Tuning an antibody against an Asgard MoaD/ThiS family protein

The target was a MoaD/ThiS family protein from the Asgard group, or possibly one domain of it: MKIRIIGFVKKYFGFEEKEVHFEGKKRLDEILDFTDVPVNLMAVIVNEKAAKIDQEVENTDKVIITQIVAGGC

The starting binder was an antibody Fv, with heavy-chain and light-chain variable domains: VH: QVQLQQWGAGLLKPSETLSLTCAVYGGSFRGYVWSWIRQPPGKGLEWIGEINHSWVYNYNPSLKSRVTMSVDTSKNQFSLKVSSVTAADTAVYFCARFRTKTGSIDVWGKGTTVTVSS VL: QSVLTQPPSASGTPGQRVSISCSGSSSNIGSDNVWWYQQLPGTAPKLLIFSNDERPSGVPDRFSGSKSGTSASLAISGLRSEDEADYYCAAEVSSTGAVVFGTGTKVTVL

The site centered on a strand of the target, E17 through H21, flanked by loop residues G14, F15 and E16 at one end and F22 at the other. Target residues K26, E30, I31 and T35 lay nearby. At the start, heavy-chain CDR-H2 supplied much of the interface: its Y57 paired backbone to backbone with target H21, and its V56 nestled among target V20, F22, K26 and I31. Heavy-chain E50 and light-chain E92 both formed salt bridges with target K18.

All structures and binding effects described here were computed with a model, not measured. Each mutant was compared with its parent, the best design up to that point. Residues are numbered sequentially along each chain, not by an antibody scheme.

Light-chain E92W, in CDR-L3, was predicted to boost binding. The glutamate's salt bridge with target K18 gave way to a tryptophan that lay against target F15 and K18 and hydrogen-bonded to the backbone of G14. A backbone hydrogen bond between light-chain T96 and target E19 was lost. Since the lysine still had heavy-chain E50 as a partner, a ring covering nonpolar surface was probably worth more than another acid. This mutant became the parent.

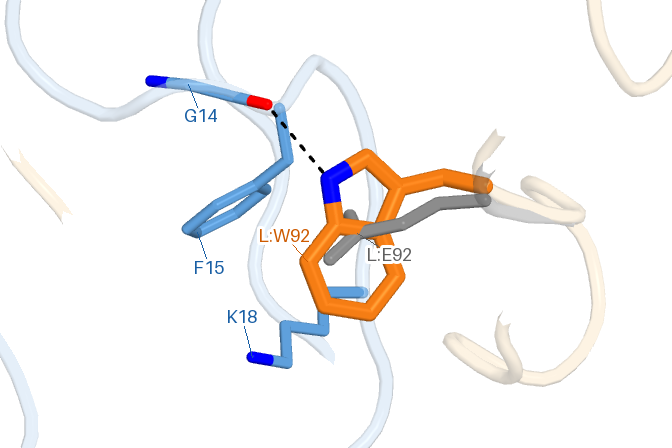
Light-chain E92W beside target G14, F15 and K18, with the old side chain in gray, the new one in orange and target residues in blue. Dashes in these pictures mark polar contacts in a single prediction; the text goes by what most predictions agree on, which may be fewer bonds.

With heavy-chain E50Y, in CDR-H2, the modelled interface deteriorated. The glutamate had been paired with target K18, whereas the tyrosine only grazed K18, E19 and V20. The ring apparently offered too little packing to repay the loss of the salt bridge, and E50 stayed.

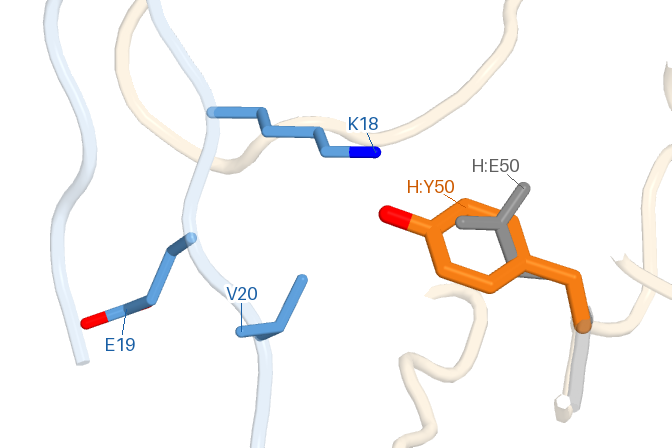
Heavy-chain E50Y with target K18, E19 and V20.

Heavy-chain K101R, in CDR-H3, was predicted to be neutral and was not kept. In the parent the lysine rested on target T35, while the arginine made only glancing contact with target K11. The positive charge was preserved, and the packing on T35 seems to have counted for little.

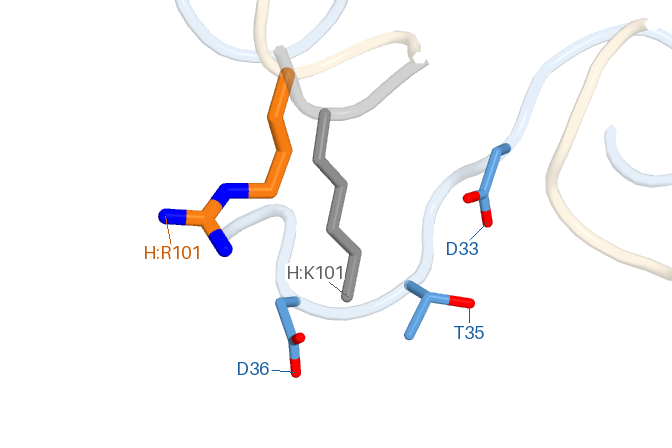
Heavy-chain K101R with target D33, T35 and D36.

A mutant combining heavy-chain Y57H in CDR-H2 with heavy-chain G103Q in CDR-H3 was predicted to bind more weakly. The histidine preserved the tyrosine's packing and backbone pairing with target H21 and added a hydrogen bond to that residue's backbone. Where the glycine had merely brushed target G14, the glutamine packed against F13 and G14 and bonded to the backbone of K11 and G14. Light-chain W92, however, lost its packing on target K18. These mostly richer contacts do not readily explain the result, and neither mutation could be blamed alone. Both were dropped.

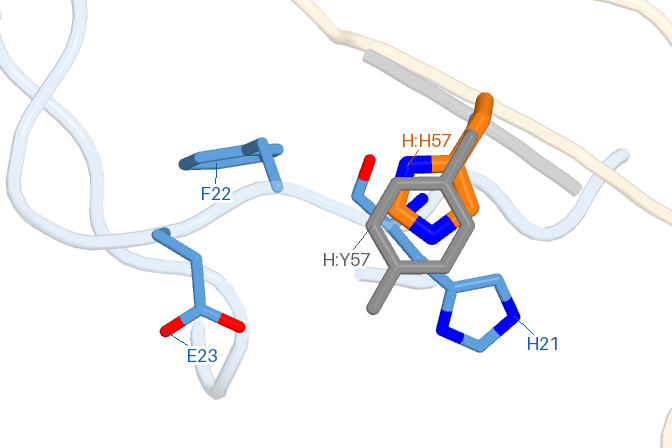
Heavy-chain Y57H with target H21, F22 and E23.

Heavy-chain N52R, in CDR-H2, was predicted to diminish binding. The asparagine had hydrogen-bonded to the backbone of target E30. The arginine reached the backbone of target I31 instead, and heavy-chain S54 picked up a bond to E30, but the new positive charge sat close to target K18. Repulsion between the two is a likely explanation, and the parent was retained.

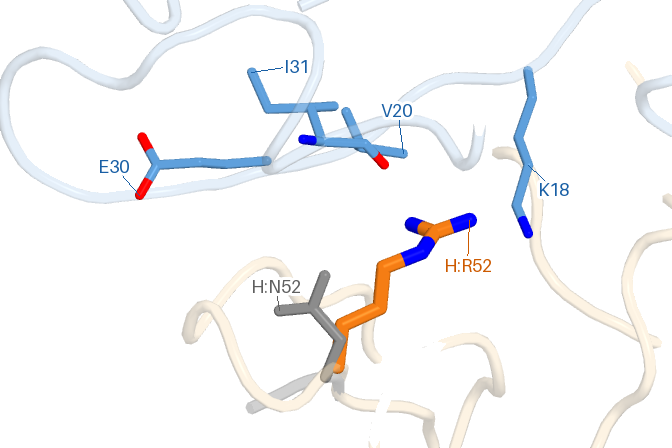
Heavy-chain N52R with target K18, V20, E30 and I31.

The modelled interface improved with heavy-chain N58V, also in CDR-H2. The asparagine's hydrogen bond to the backbone of target E19 was exchanged for valine packing against target V20. Elsewhere, heavy-chain V56 slipped off target F22, and light-chain D32 and W92 lost their bonds to the backbone of target E16 and G14, respectively. Hydrophobic contact plausibly outweighed those losses, because a polar group must shed water to bond across an interface and often gains little overall. N58V was carried forward.

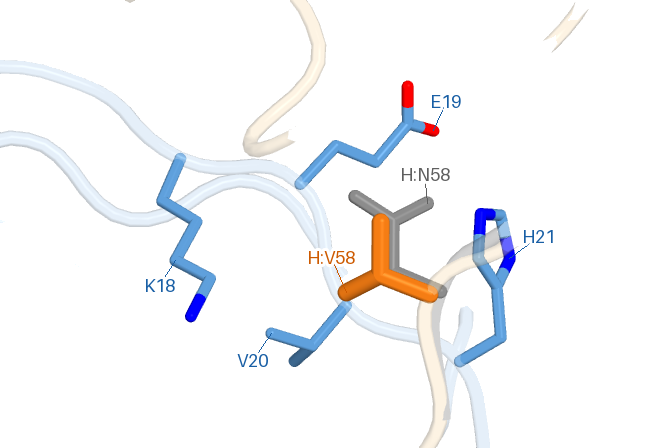
Heavy-chain N58V with target K18, E19, V20 and H21.

Light-chain D32K, in CDR-L1, was predicted to be deleterious and was discarded. The aspartate had only skimmed target G14, F15 and E16. The lysine formed a salt bridge with E16, and heavy-chain S54 gained a hydrogen bond to the backbone of target E30. The contacts do not account for this outcome, a reminder that an attractive charge pair need not make a better design.

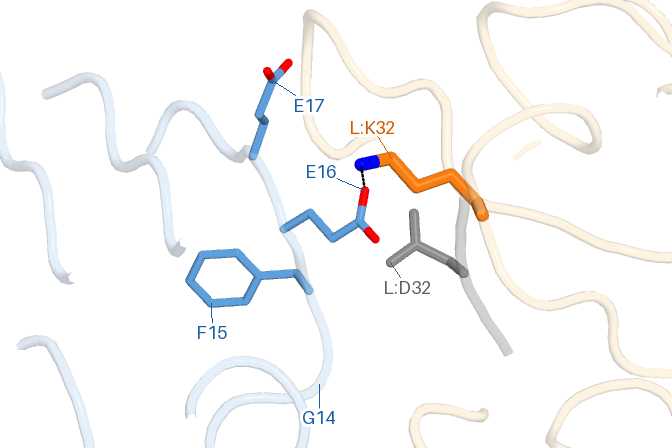
Light-chain D32K with target G14, F15, E16 and E17.

Light-chain S94T, in CDR-L3, left predicted binding essentially unchanged. Serine and threonine alike sat at the fringe of target E17 and K18. The contacts of heavy-chain V56 and light-chain D32 and W92 that had vanished with N58V returned, to no evident benefit, which suggests that they carried little weight. The serine stayed.

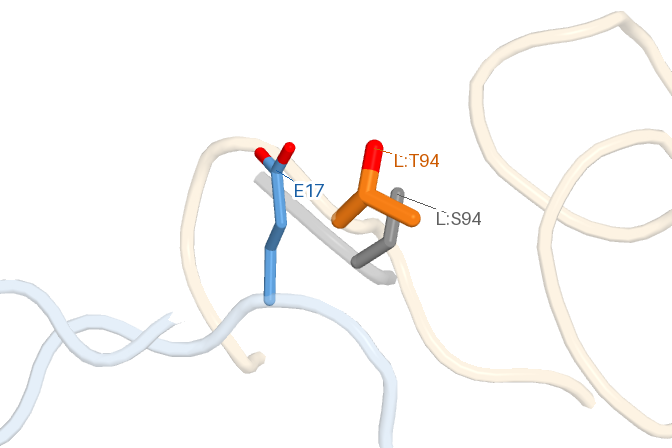
Light-chain S94T with target E17.

Heavy-chain V56I together with light-chain S94M was predicted to diminish binding sharply. The isoleucine kept the valine's contacts with target V20, K26 and I31 and also reached F22, while the methionine packed against target E17, which the serine had scarcely met. Meanwhile, heavy-chain N52 lost its hydrogen bond to the backbone of target E30. The extra bulk may have disturbed the seating of CDR-H2, although the effects of the two mutations could not be separated. Neither was kept.

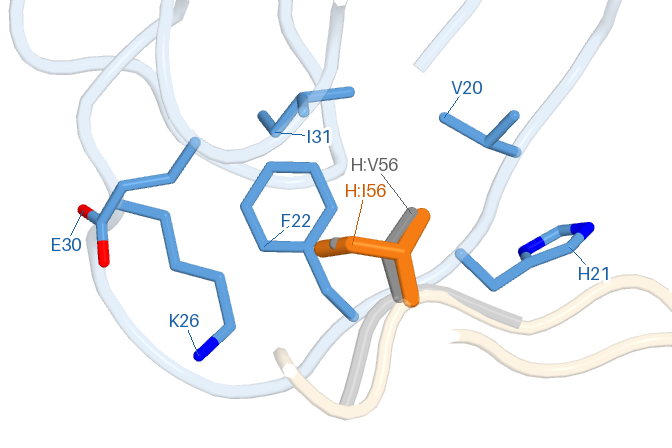
Heavy-chain V56I with target V20, H21, F22, K26, E30 and I31.

The CDR-L3 double mutant carrying light-chain W92E and G97M was predicted to bind far more weakly. In the parent, the tryptophan lightly touched target G14 and K18, and the glycine lay just within reach of K18 and E19. The mutant could not be placed reliably on the target, so there were no new contacts to interpret. Undoing the earlier tryptophan substitution and putting a long side chain in place of glycine could each have contributed. The parent stood.

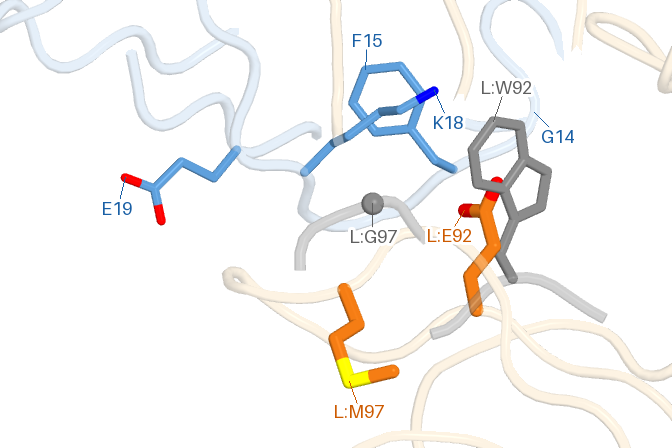
Light-chain W92E and G97M with target G14, F15, K18 and E19.

Pairing light-chain D32N in CDR-L1 with light-chain S95P in CDR-L3 was predicted to be beneficial. Unlike the loosely engaged aspartate, the asparagine lay against target F15 and hydrogen-bonded to the backbone of E16. The serine had made no consistent contact, but the proline packed against target E17 and paired its backbone with that of E19. In addition, heavy-chain V56 regained target F22, and heavy-chain T100 packed against and bonded to target D33. Removing a negative charge near the acidic E16 may have helped, as may stiffening the loop with proline, but the credit belongs to the pair. Both entered the parent.

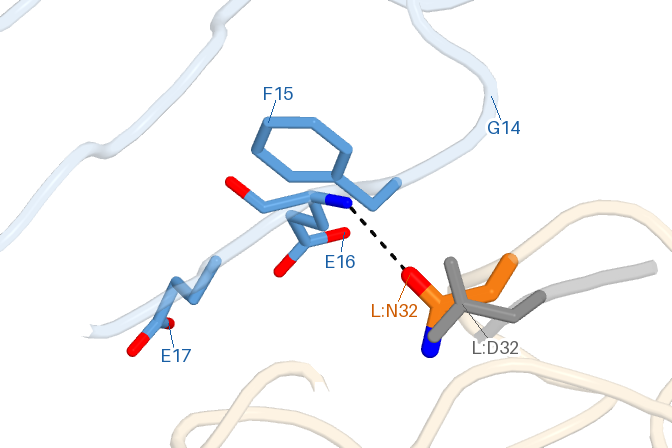
Light-chain D32N with target G14, F15, E16 and E17.

With heavy-chain E50Q, the modelled interface deteriorated badly. Glutamine is about the size of glutamate but uncharged, and the salt bridge with target K18 disappeared with no lasting contact in its place. Light-chain T96 lost its backbone pairing with target E19, and light-chain S31 traded a bond with target K10 for one with E16. Taken with E50Y, this pointed to the negative charge as the important feature, and the glutamate was retained.

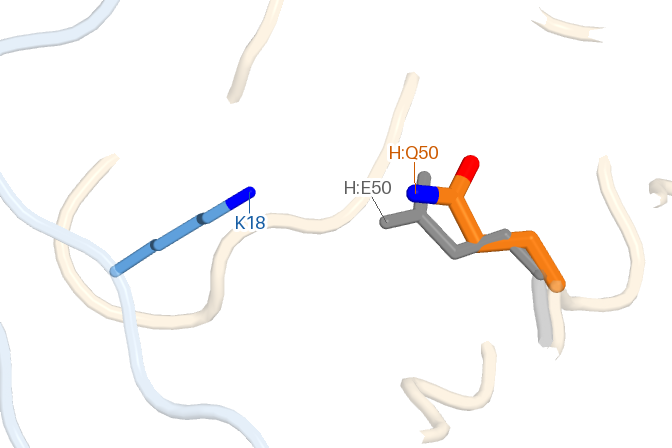
Heavy-chain E50Q with target K18.

Light-chain G97W was predicted to be strongly deleterious and was rejected. The glycine had made only faint contact with target E17, K18 and E19. The tryptophan packed against F15 and K18, but light-chain N32 lost its own hold on F15, and light-chain S31 lost its bond to target K10 and its packing on E16. The large ring seems to have found room at the expense of CDR-L1.

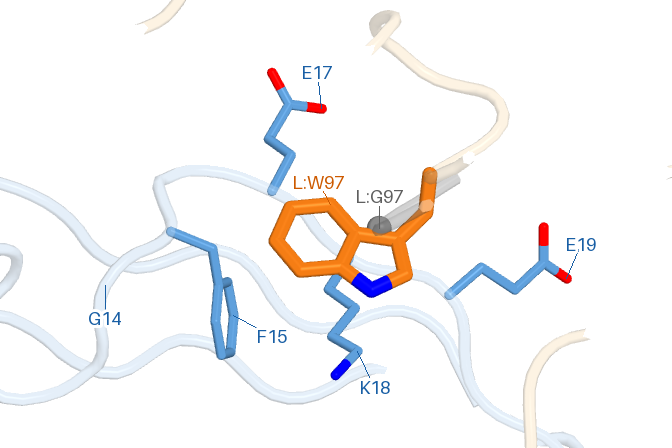
Light-chain G97W with target G14, F15, E17, K18 and E19.

Light-chain W92F made no appreciable difference to predicted binding. Phenylalanine covered target G14 and F15 just as tryptophan did in this parent, although heavy-chain T100 lost its hydrogen bond to target D33. A smaller aromatic ring was apparently sufficient here, but it offered no advantage and the tryptophan remained.

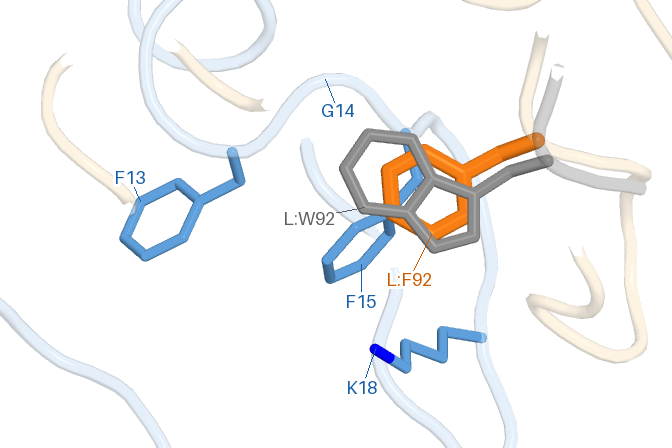
Light-chain W92F with target F13, G14, F15 and K18.

Combining light-chain N33Y in CDR-L1 with light-chain G97R was predicted to diminish binding greatly. The asparagine had rested on target G14 and paired with its backbone, while the glycine skirted target E17 through E19. No trustworthy arrangement of the mutant complex emerged. The result fitted the earlier trouble with large side chains at light-chain position 97, though the tyrosine may also have played a part. Both mutations were set aside.

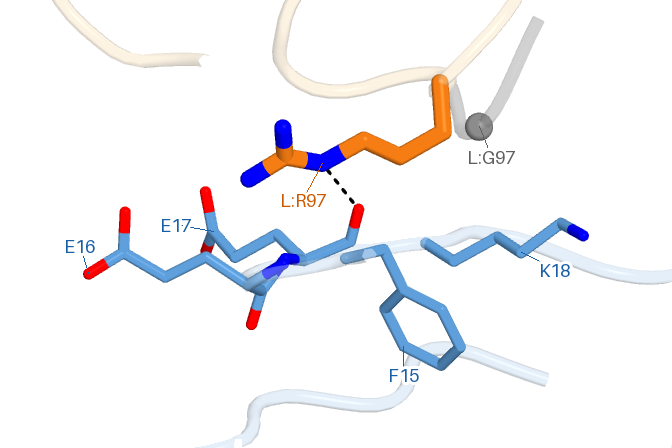
Light-chain G97R with target F15, E16, E17 and K18.

The heavy-chain V33Y mutant, altered in CDR-H1, was predicted to bind more tightly. The valine had no stable contact with the target, whereas the tyrosine hydrogen-bonded to the backbone of target I31. Its longer, hydroxyl-tipped side chain presumably spanned a gap that valine could not, and it did so without displacing other contacts. This mutant became the parent.

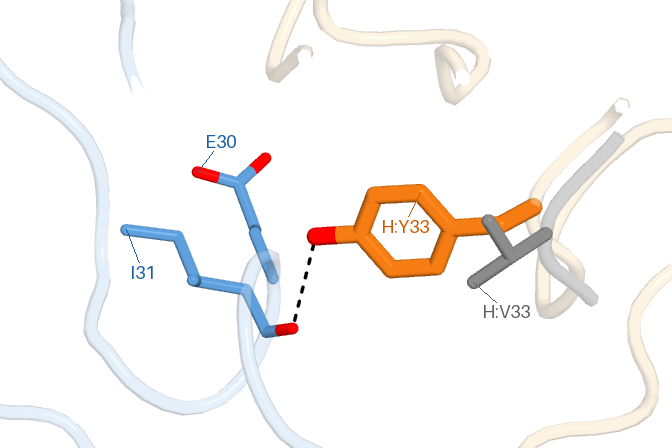
Heavy-chain V33Y with target E30 and I31.

Light-chain N32S was predicted to be neutral and was not adopted. The serine gave up the asparagine's packing on target F15 and its bond to the E16 backbone, and only brushed G14. Neighboring light-chain S31 gained a backbone pairing with target E16 while losing its bond to K10, which may have compensated. The asparagine's particular contacts therefore seemed replaceable.

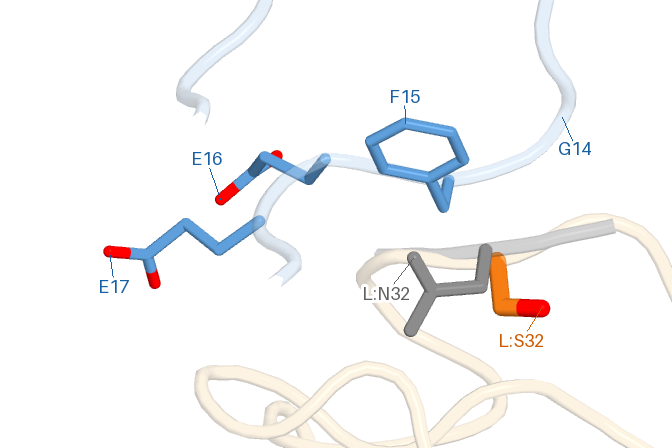
Light-chain N32S with target G14, F15, E16 and E17.

The modelled interface deteriorated markedly with light-chain G97Q. The glutamine packed along target E17, K18 and E19, which the glycine had hardly touched, and bonded to the backbone of E17. Heavy-chain K101 gained a bond to the backbone of target T35, and light-chain W92 gained packing on K18. Against that, heavy-chain T100 let go of target D33, and light-chain S31 lost its bond to target K10. Every mutant that replaced this glycine fared much worse, whatever the chemistry, so the loop probably needed its small size or backbone freedom. The glycine stayed.

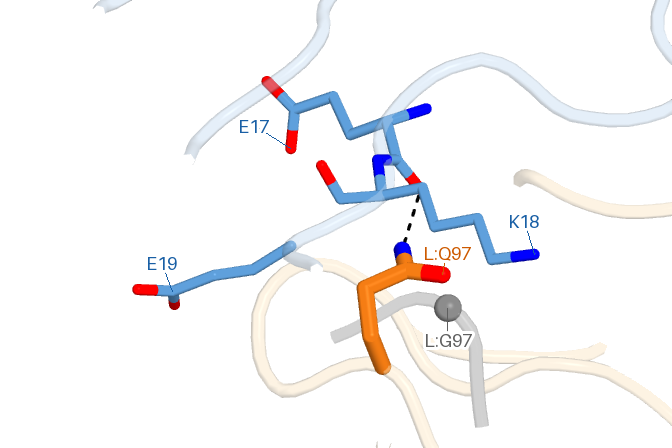
Light-chain G97Q with target E17, K18 and E19.

The best design of the series carried heavy-chain V33Y and N58V with light-chain D32N, E92W and S95P. It was predicted to bind far more tightly than the starting antibody, and its interface was modelled with confidence.

Its sequence was: VH: QVQLQQWGAGLLKPSETLSLTCAVYGGSFRGYYWSWIRQPPGKGLEWIGEINHSWVYVYNPSLKSRVTMSVDTSKNQFSLKVSSVTAADTAVYFCARFRTKTGSIDVWGKGTTVTVSS VL: QSVLTQPPSASGTPGQRVSISCSGSSSNIGSNNVWWYQQLPGTAPKLLIFSNDERPSGVPDRFSGSKSGTSASLAISGLRSEDEADYYCAAWVSPTGAVVFGTGTKVTVL

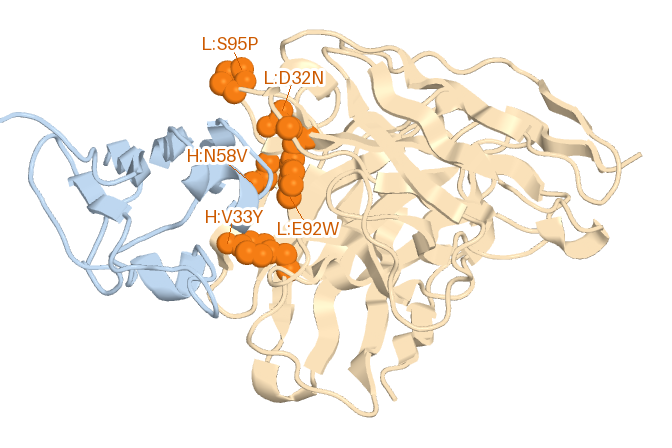
The whole final complex, with the target in pale blue, the binder in pale orange and the side chains that differ from the start as orange spheres.

For this target, the predictions favored a binder that followed the E17 to H21 strand with backbone hydrogen bonds, here from heavy-chain Y57 and light-chain P95 and T96, and met target K18 with a glutamate at heavy-chain position 50. They favored compact hydrophobic residues around target V20, supplied by valines at heavy-chain positions 56 and 58, and an aromatic ring at light-chain position 92 over target G14 and F15. They also preferred a tyrosine at heavy-chain position 33 to reach the backbone of target I31, and a small, uncharged polar residue at light-chain position 32 in combination with proline at 95.

The predictions argued against removing the charge of heavy-chain E50, placing a positive charge at heavy-chain position 52 or light-chain position 32, enlarging heavy-chain V56 and light-chain S94 together, or replacing light-chain G97. Several of those changes created appealing new contacts and still diminished predicted binding, so a new side chain was best judged by its effect on the whole modelled interface.